Designing a minibinder against a YbaB/EbfC family protein

The target is a YbaB/EbfC DNA-binding family protein from Promicromonosporaceae. Its site takes in strand residues Arg62 to Leu65, Val87, Phe88 and Arg125, helical residues Asp66 to Ala68, and loop residues Ser89 to Gln91, Asp123 and Arg124.

Target sequence: MGDRRIGPHEADRDGSPTEVRSSGPDEVPSGARWDDDGGYEPDDSDTASDSDTPTTGGLFLRGILDSALPHELGTDDEPERYMVAAVFSRQVASEERALIEGAAARSTLAAHGYPGLGLKVADRRLEISGTNLAMLAAGLATAIAALLRDVEQQVATDREHRDDRRAQWSAAEAERAARVKAEADRVRFE

The starting binder has 64 residues: NLDSEEDRELFDFGVYIVYELMKNGDYSAAEDILYALLDRFPGSEEASRIVLKLLNIVYKRRNA

This is the structural model for those sequences.
């Protein structure tokens, strides 16, 4: 009991943070945010039918991790091509990852003049191999941003179609079952 | 996002925890907290800038 005291903070904890954080993460609306709507949209209180965090904000890159760049940049030994890592705006859904890492994404970038790139989602980072900072600045960063928007939209569309098909299937099964039950209910045994 | 005193205090406390975790070599946990800060304050350019700087430090130390 002493060590959890649990009660207020003086316990405690230094970690006063612990208490804050444990309530925070769970109770905090992800008002974070895409939310242009998030925190104040009680309408979502009809429960979030598909309220996952990924749908609350757009998928984009916040910035490059310059600490992951080769040390040789700016020197006589600078490589022509290298990996650039950038941080996503949010966690990436598995369907989004599959599209980002798939051949269609690379073909789209190749069609825009950027063949030979690799795209890998590592945790919350996009690792872009076979590029350089000049390519990114000259148009590739914009092309990748557009690609990510398209991936997000494609996943949303695919989910909607799947949900519609499931709903139709469920309704049809309910009608079939009701018809069979009505037919069975008419059977009499003397 | 970091406009209220409460939000600034929460953010500053998260950053403090990140520094403590880095001091203890817990870089994976520090990274997790940094991502949580991005999620909690997604519209704040100030928060994003600070978190990206700290992610660079964590990444460098974790991979050193």

Its second helix faces the target's Arg124 and Arg125, while its third runs past the target's Arg62, Val87 and Leu65 to Ala68. All structures, and all verdicts on whether binding rises, falls or holds, are computed rather than measured. Every replacement is in the binder, and each variant is built on the running best.

1. Is predicted binding preserved, improved or reduced following D32R? Improved. Asp32, in the second helix, has no steady target contact, whereas Arg32 forms a salt bridge with the target's Asp123, so charge pairing may help. The pose also shifts, bringing binder Ile50 against target Trp34 and parting binder Leu38 from target Arg62. D32R is carried forward.

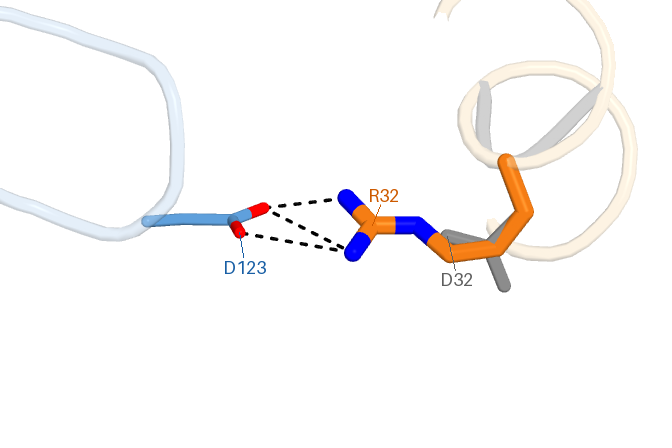
D32R beside target Asp123, with the old side chain gray, the new one orange and target residues blue. Only one of the repeated predictions is pictured each time, with dashes for its possible hydrogen bonds; a bond that most other predictions lack is treated as absent in the text.

2. Should the Y35W variant be considered a predicted downgrade from the running best? Yes, a large one. Tyr35, in the second helix, rests against the target's Arg124 and shares a backbone hydrogen bond with it. With tryptophan, no reliable pose emerges, perhaps because the larger ring does not fit. Tyr35 stays.

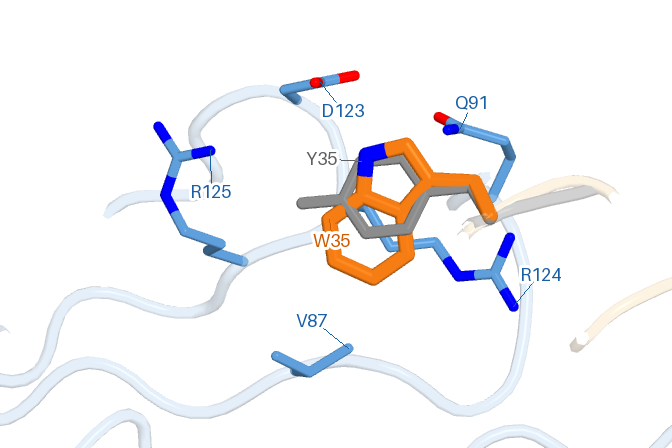
Y35W overlaid on the earlier pose, near target Asp123, Arg124 and Arg125.

3. True or false: relative to the running best, D26E + Y59W + K60A is expected to favor binding. True. In the third helix, Tyr59 lies against the target's Ser67 and Ala68, while Trp59 meets Leu65 and Arg125 in a shifted pose that loses binder Ile50's contact. Loop position 26 makes no steady contact, and position 60 only grazes target Ser67, before and after. The broader ring may help, but no replacement can be credited separately. All three are kept.

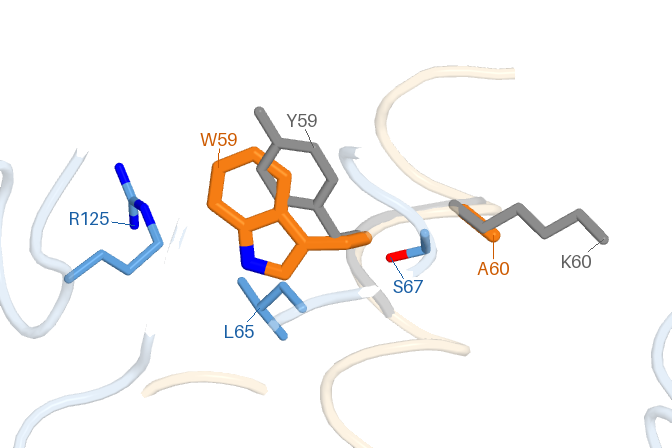
Y59W + K60A with target Leu65, Ser67 and Arg125.

4. Does modelled binding get worse or better with E20R + E26D + S48T? Most likely neither. Positions 20 and 26 have no steady hold on the target either way. In the third helix, Thr48 keeps Ser48's hydrogen bond to the target's Arg62 and adds packing against it, with no net benefit to the variant. The running best is unchanged.

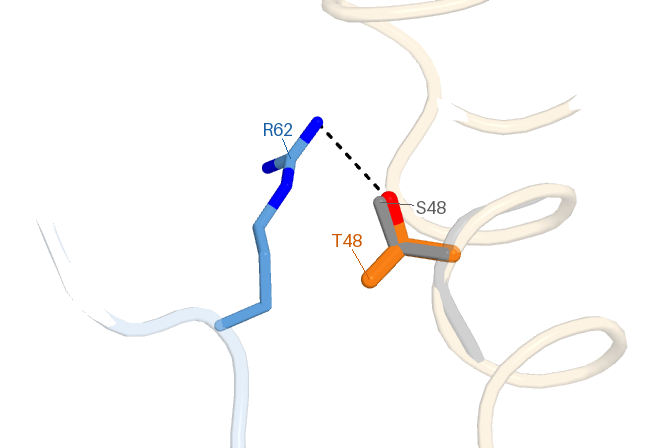
S48T beside target Arg62.

5. If the running best acquires S48V, which direction does predicted binding move? Upward, most likely. Valine gives up serine's hydrogen bond to the target's Arg62 and packs against that residue in a shifted pose. Arginine has a hydrocarbon stretch below its charged tip, which may suit a small, fully nonpolar neighbor better than one bearing a hydroxyl. Val48 joins the running best.

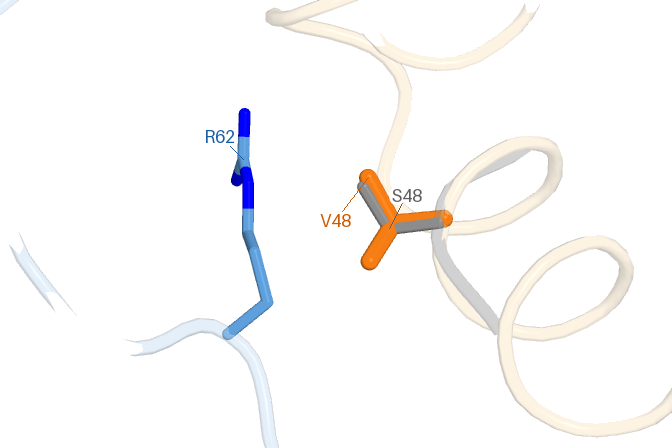
S48V beside target Arg62.

6. Is predicted binding preserved, improved or reduced following F13S + Y35D + L55I? Greatly reduced. Asp35 still packs against the target's Arg124 and adds hydrogen bonding and a salt bridge there, plus a hydrogen bond to Gln91, but in a different pose. In the third helix, Leu55's packing on target Val87 dwindles to Ile55's light brush with Val87 and Leu65. Position 13 has no steady target contact. Lost nonpolar packing may outweigh the polar gains, though the causes cannot be separated. The variant is dropped.

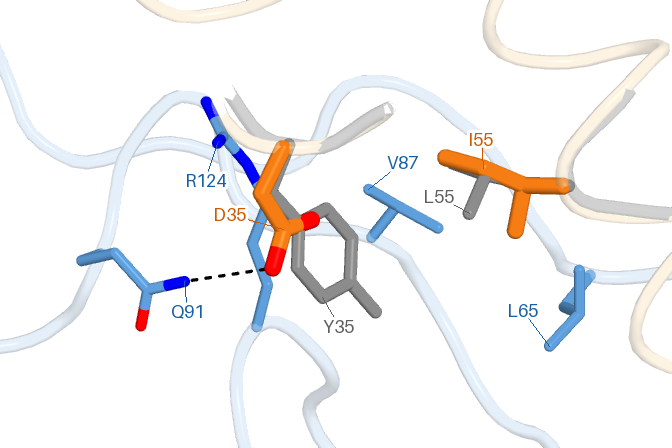
Y35D + L55I with target Leu65, Val87, Gln91 and Arg124.

7. Would Y35R count as a downgrade in expected binding? Yes, a severe one. Tyr35's fit against the target's Arg124 gives way to a complex that cannot be modelled with confidence. A positive charge beside Arg124 could be repelled, but uncharged tryptophan also fares badly, so tyrosine's particular shape may matter more. Tyr35 is retained.

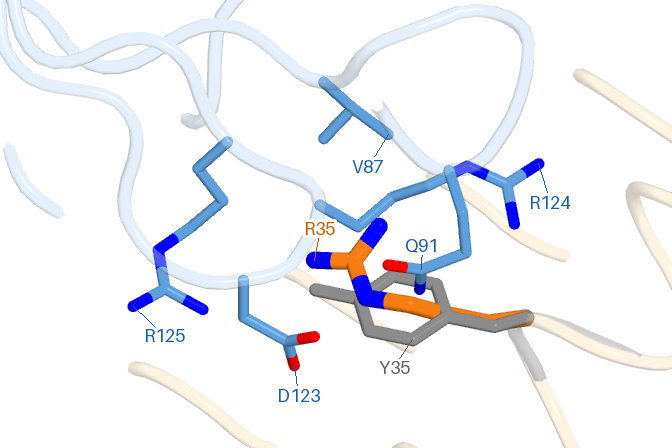
Y35R overlaid on the earlier pose, near target Asp123, Arg124 and Arg125.

8. True or false: E9R + L34A + P42G would favor binding in the model. True. Positions 9 and 34, in the first and second helices, make no steady target contact before or after. In the loop, Gly42 keeps Pro42's backbone hydrogen bond to the target's Arg62, and binder Leu38 regains its packing on that arginine. A more flexible loop might let the binder settle, but no replacement is tested alone. All three are carried forward.

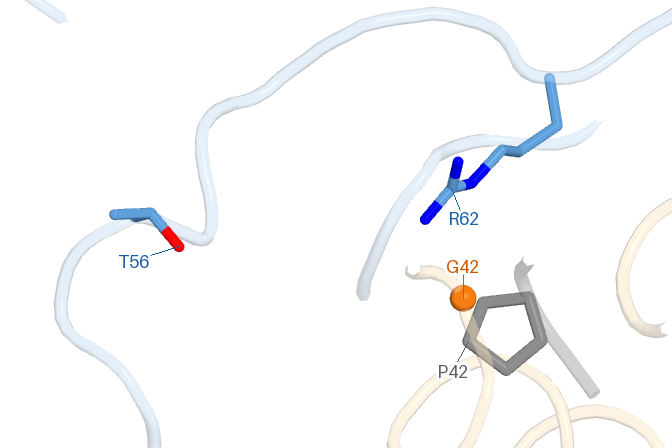
P42G with target Thr56 and Arg62.

9. Is binding predicted to get worse or better with N56V? Much worse, most likely. Asn56, in the third helix, packs against the target's Leu65 and Ser67 and hydrogen-bonds to Asp66 and Ser67, including their backbone. Valine's side chain can neither donate nor accept a hydrogen bond, which probably explains why no dependable pose is found. Asn56 stays.

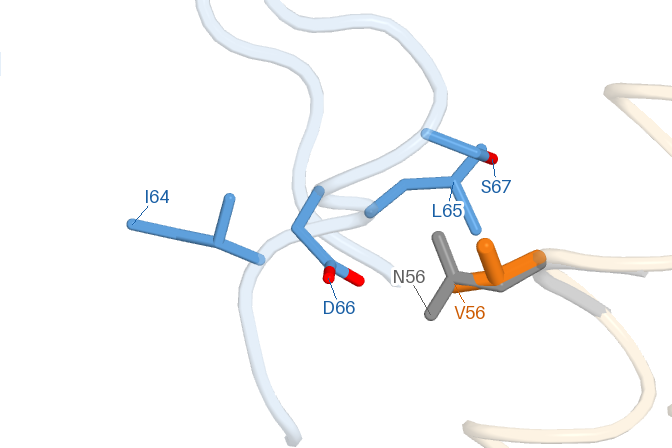
N56V overlaid on the earlier pose, near target Ile64, Leu65, Asp66 and Ser67.

10. Suppose the running best acquires R32I + Y35H + A60V: which way does computed binding move? Sharply downward, most likely. Arg32 by now has no steady target contact, nor does Ile32. His35 keeps tyrosine's contacts with target Arg124, and Val60, like alanine, only skims Ser67. The visible losses lie elsewhere in the shifted pose: binder Leu38 leaves target Arg62, and binder Asn56 loses a backbone hydrogen bond to Ser67. Which replacement is responsible is unresolved, and none is kept.

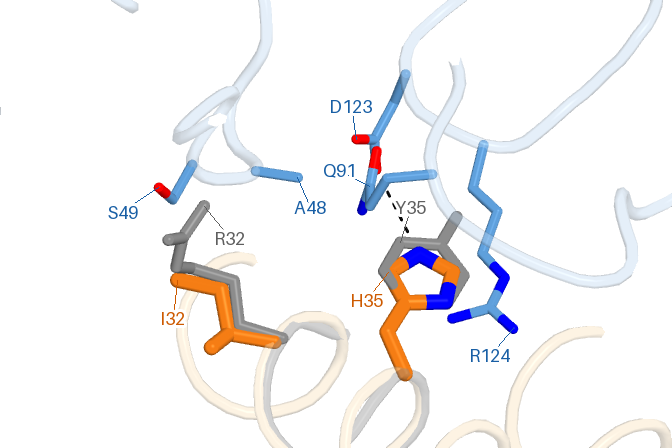
R32I + Y35H near target Gln91, Asp123 and Arg124.

11. Is modelled binding preserved, improved or reduced following Y16E? Reduced. Neither tyrosine nor glutamate at this first-helix position holds a steady target contact, yet the binder takes a different pose. The contacts do not explain the loss; Tyr16 may help support the binder's own fold. It remains in place.

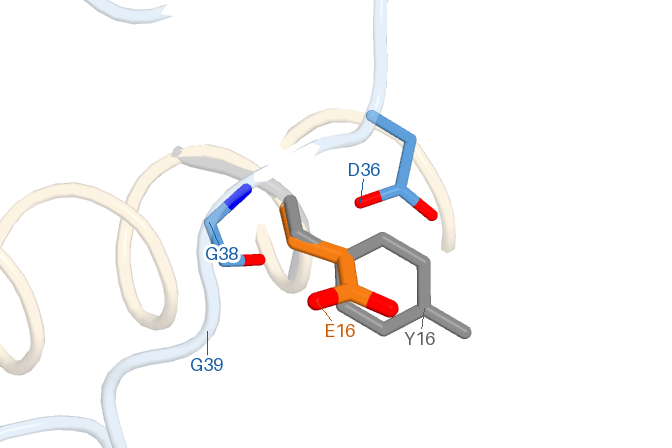
Y16E with target Asp36, Gly38 and Gly39.

12. Should L52M be considered a predicted downgrade? No, essentially a lateral move. Leu52, in the third helix, sits against the target's Arg62 and Val87. Met52 keeps Val87 and trades Arg62 for Gly63, suggesting that another nonpolar chain of similar size serves about as well. The running best keeps Leu52.

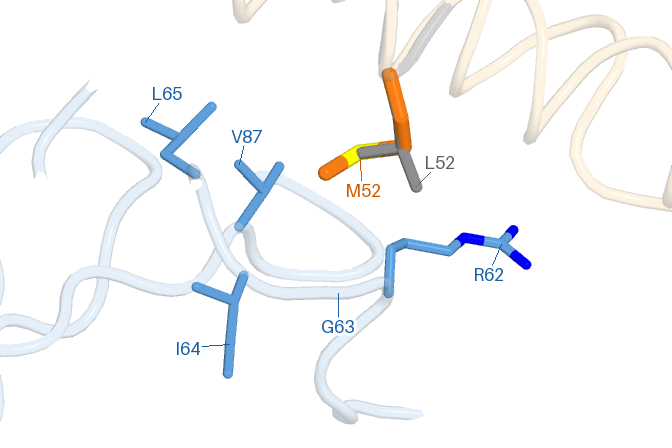
L52M with target Arg62, Gly63 and Val87.

13. True or false: E20R is expected to favor binding. False; predicted binding is about the same. The pose shifts, but neither residue at this first-helix position engages the target steadily, which probably explains why reversing the charge matters so little. Glu20 stays.

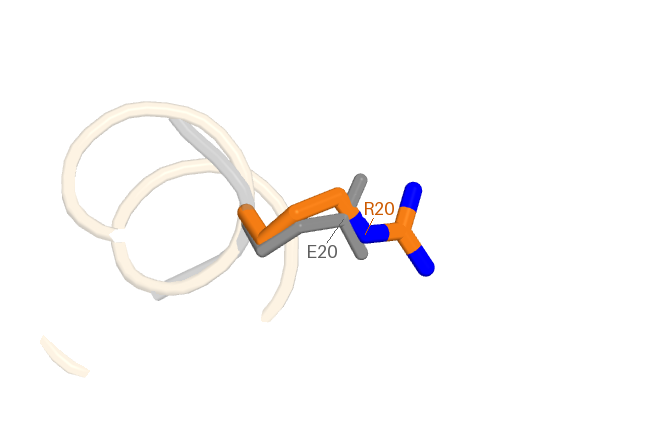
E20R, with no target residue close enough to be drawn.

14. Does expected binding get worse or better with F13L + V48R + L52F? Far worse, most likely. Arg48 still packs against the target's Arg62 but, unlike valine, brings a like charge close to it. Phe52 keeps leucine's partners and adds target Gly63, while binder Leu55 loses target Val87. Position 13 remains without steady contact. Repulsion and crowding are both plausible causes, and the variant is set aside.

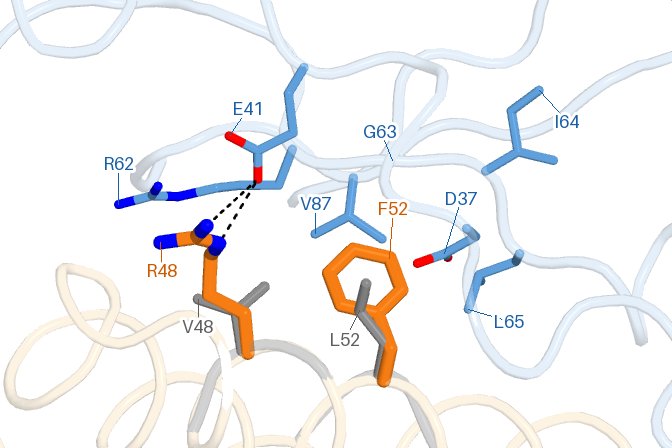
V48R + L52F with target Arg62, Gly63 and Val87.

15. If the running best takes on L52E, where does predicted binding go? Steeply downward, most likely. Leucine's packing on the target's Arg62 and Val87 is lost along with any trustworthy pose. Although glutamate could in principle pair with arginine, burying a charge against Val87 is probably costly, consistent with nonpolar methionine being tolerated. Leu52 is retained.

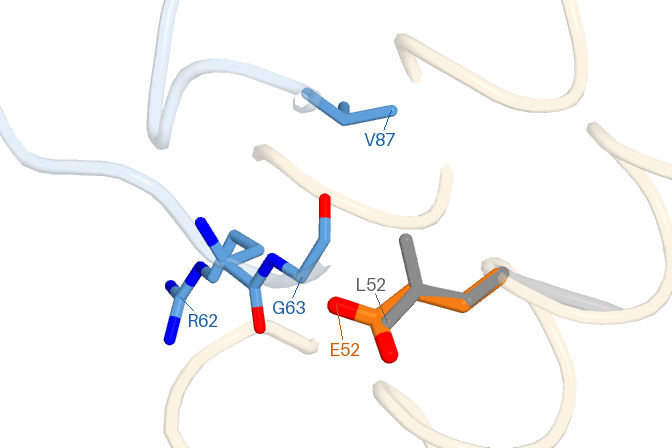
L52E overlaid on the earlier pose, near target Arg62, Gly63 and Val87.

16. Is computed binding preserved, improved or reduced following K53E? Preserved. Although it follows Leu52 in the third helix, position 53 makes no steady target contact as lysine or glutamate, so its charge seems to matter little. The pose shifts, and the running best stands.

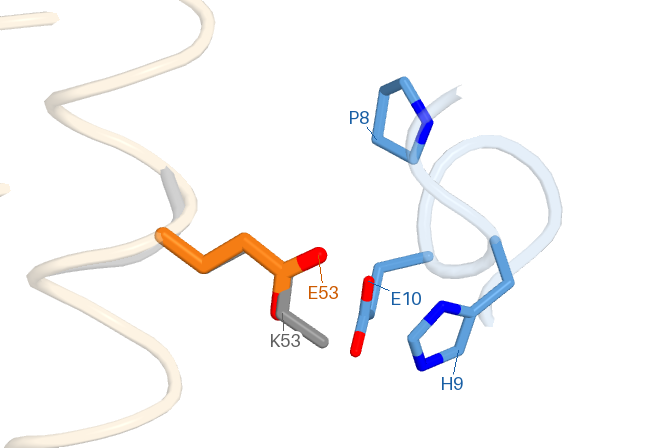
K53E with target Pro8, His9 and Glu10.

17. Is F13L + L52F + W59Y a predicted downgrade from the running best? No, roughly a sideways step, though in a different pose. Phe52 again adds target Gly63 to Arg62 and Val87, and position 13 makes no steady contact. Tyr59 covers the target's Leu65, Ser67 and Ala68, just as Trp59 does in the running best. Since F13L and L52F are tolerated here, V48R becomes the likeliest cause of the drop in variant 14, unless W59Y compensates for them. Nothing is carried forward.

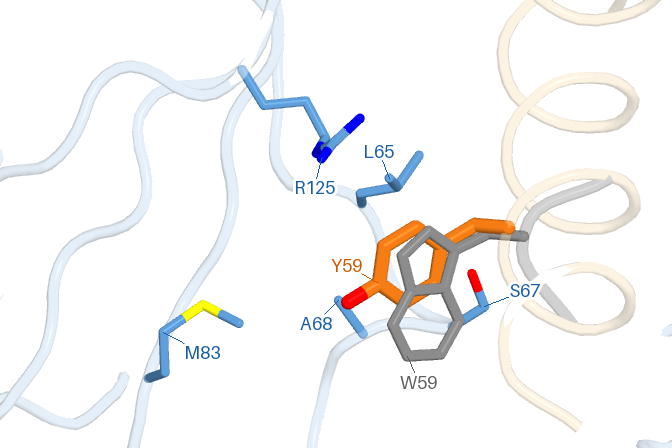
W59Y with target Leu65, Ser67 and Ala68.

18. True or false: I33H + Y35I + K53W would favor binding in the model. False; it is predicted to disfavor binding strongly. Ile33 and Lys53 have no steady target contacts to lose, whereas Tyr35 rests on the target's Arg124. The variant yields no credible pose. Losing Tyr35 is the natural suspect given the earlier variants, though the other replacements may contribute. The variant is discarded.

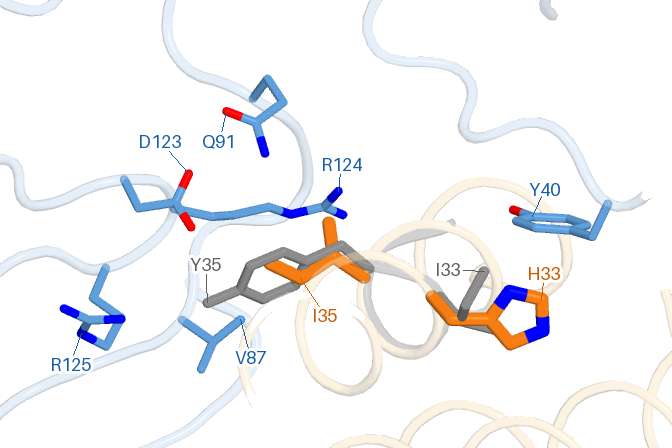
I33H + Y35I overlaid on the earlier pose, near target Asp123, Arg124 and Arg125.

The overall best is variant 8, carrying E9R + D26E + D32R + L34A + P42G + S48V + Y59W + K60A. It is predicted to bind far better than the starting design, with a confidently modelled interface.

Its sequence is: NLDSEEDRRLFDFGVYIVYELMKNGEYSAAERIAYALLDRFGGSEEAVRIVLKLLNIVWARRNA

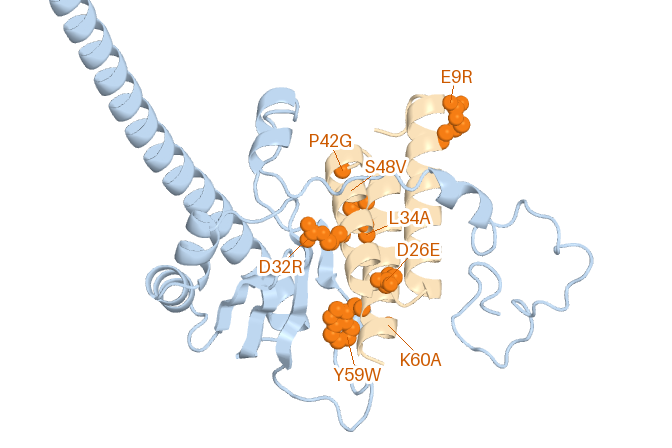
The final complex, with the target pale blue, the binder pale orange and the side chains that differ from the start as orange spheres.

For this target, the predictions favor a binder with tyrosine at position 35 against target Arg124, and asparagine at 56 to hydrogen-bond with target Asp66 and Ser67. They favor small, nonpolar valine at 48 against target Arg62, and a nonpolar residue at 52, such as leucine or methionine, over target Val87, which binder Leu55 also covers. At 59, tryptophan or tyrosine appears to suit the target's Leu65, Ser67 and Ala68.

Around these, the best model has salt bridges from binder Glu31 to target Arg125 and from binder Asp39 to target Arg124, while binder Leu38 and the Gly42 backbone meet target Arg62; none of these is varied alone. Arginine is favored over aspartate at 32, although its salt bridge does not persist.

The predictions argue against replacing Tyr35, removing the amide at 56, putting a negative charge at 52 and, less certainly, putting a positive one at 48. Charge reversals at 20 and 53 are tolerated, but glutamate at 16 is disfavored, so a position without target contacts is not necessarily free to change.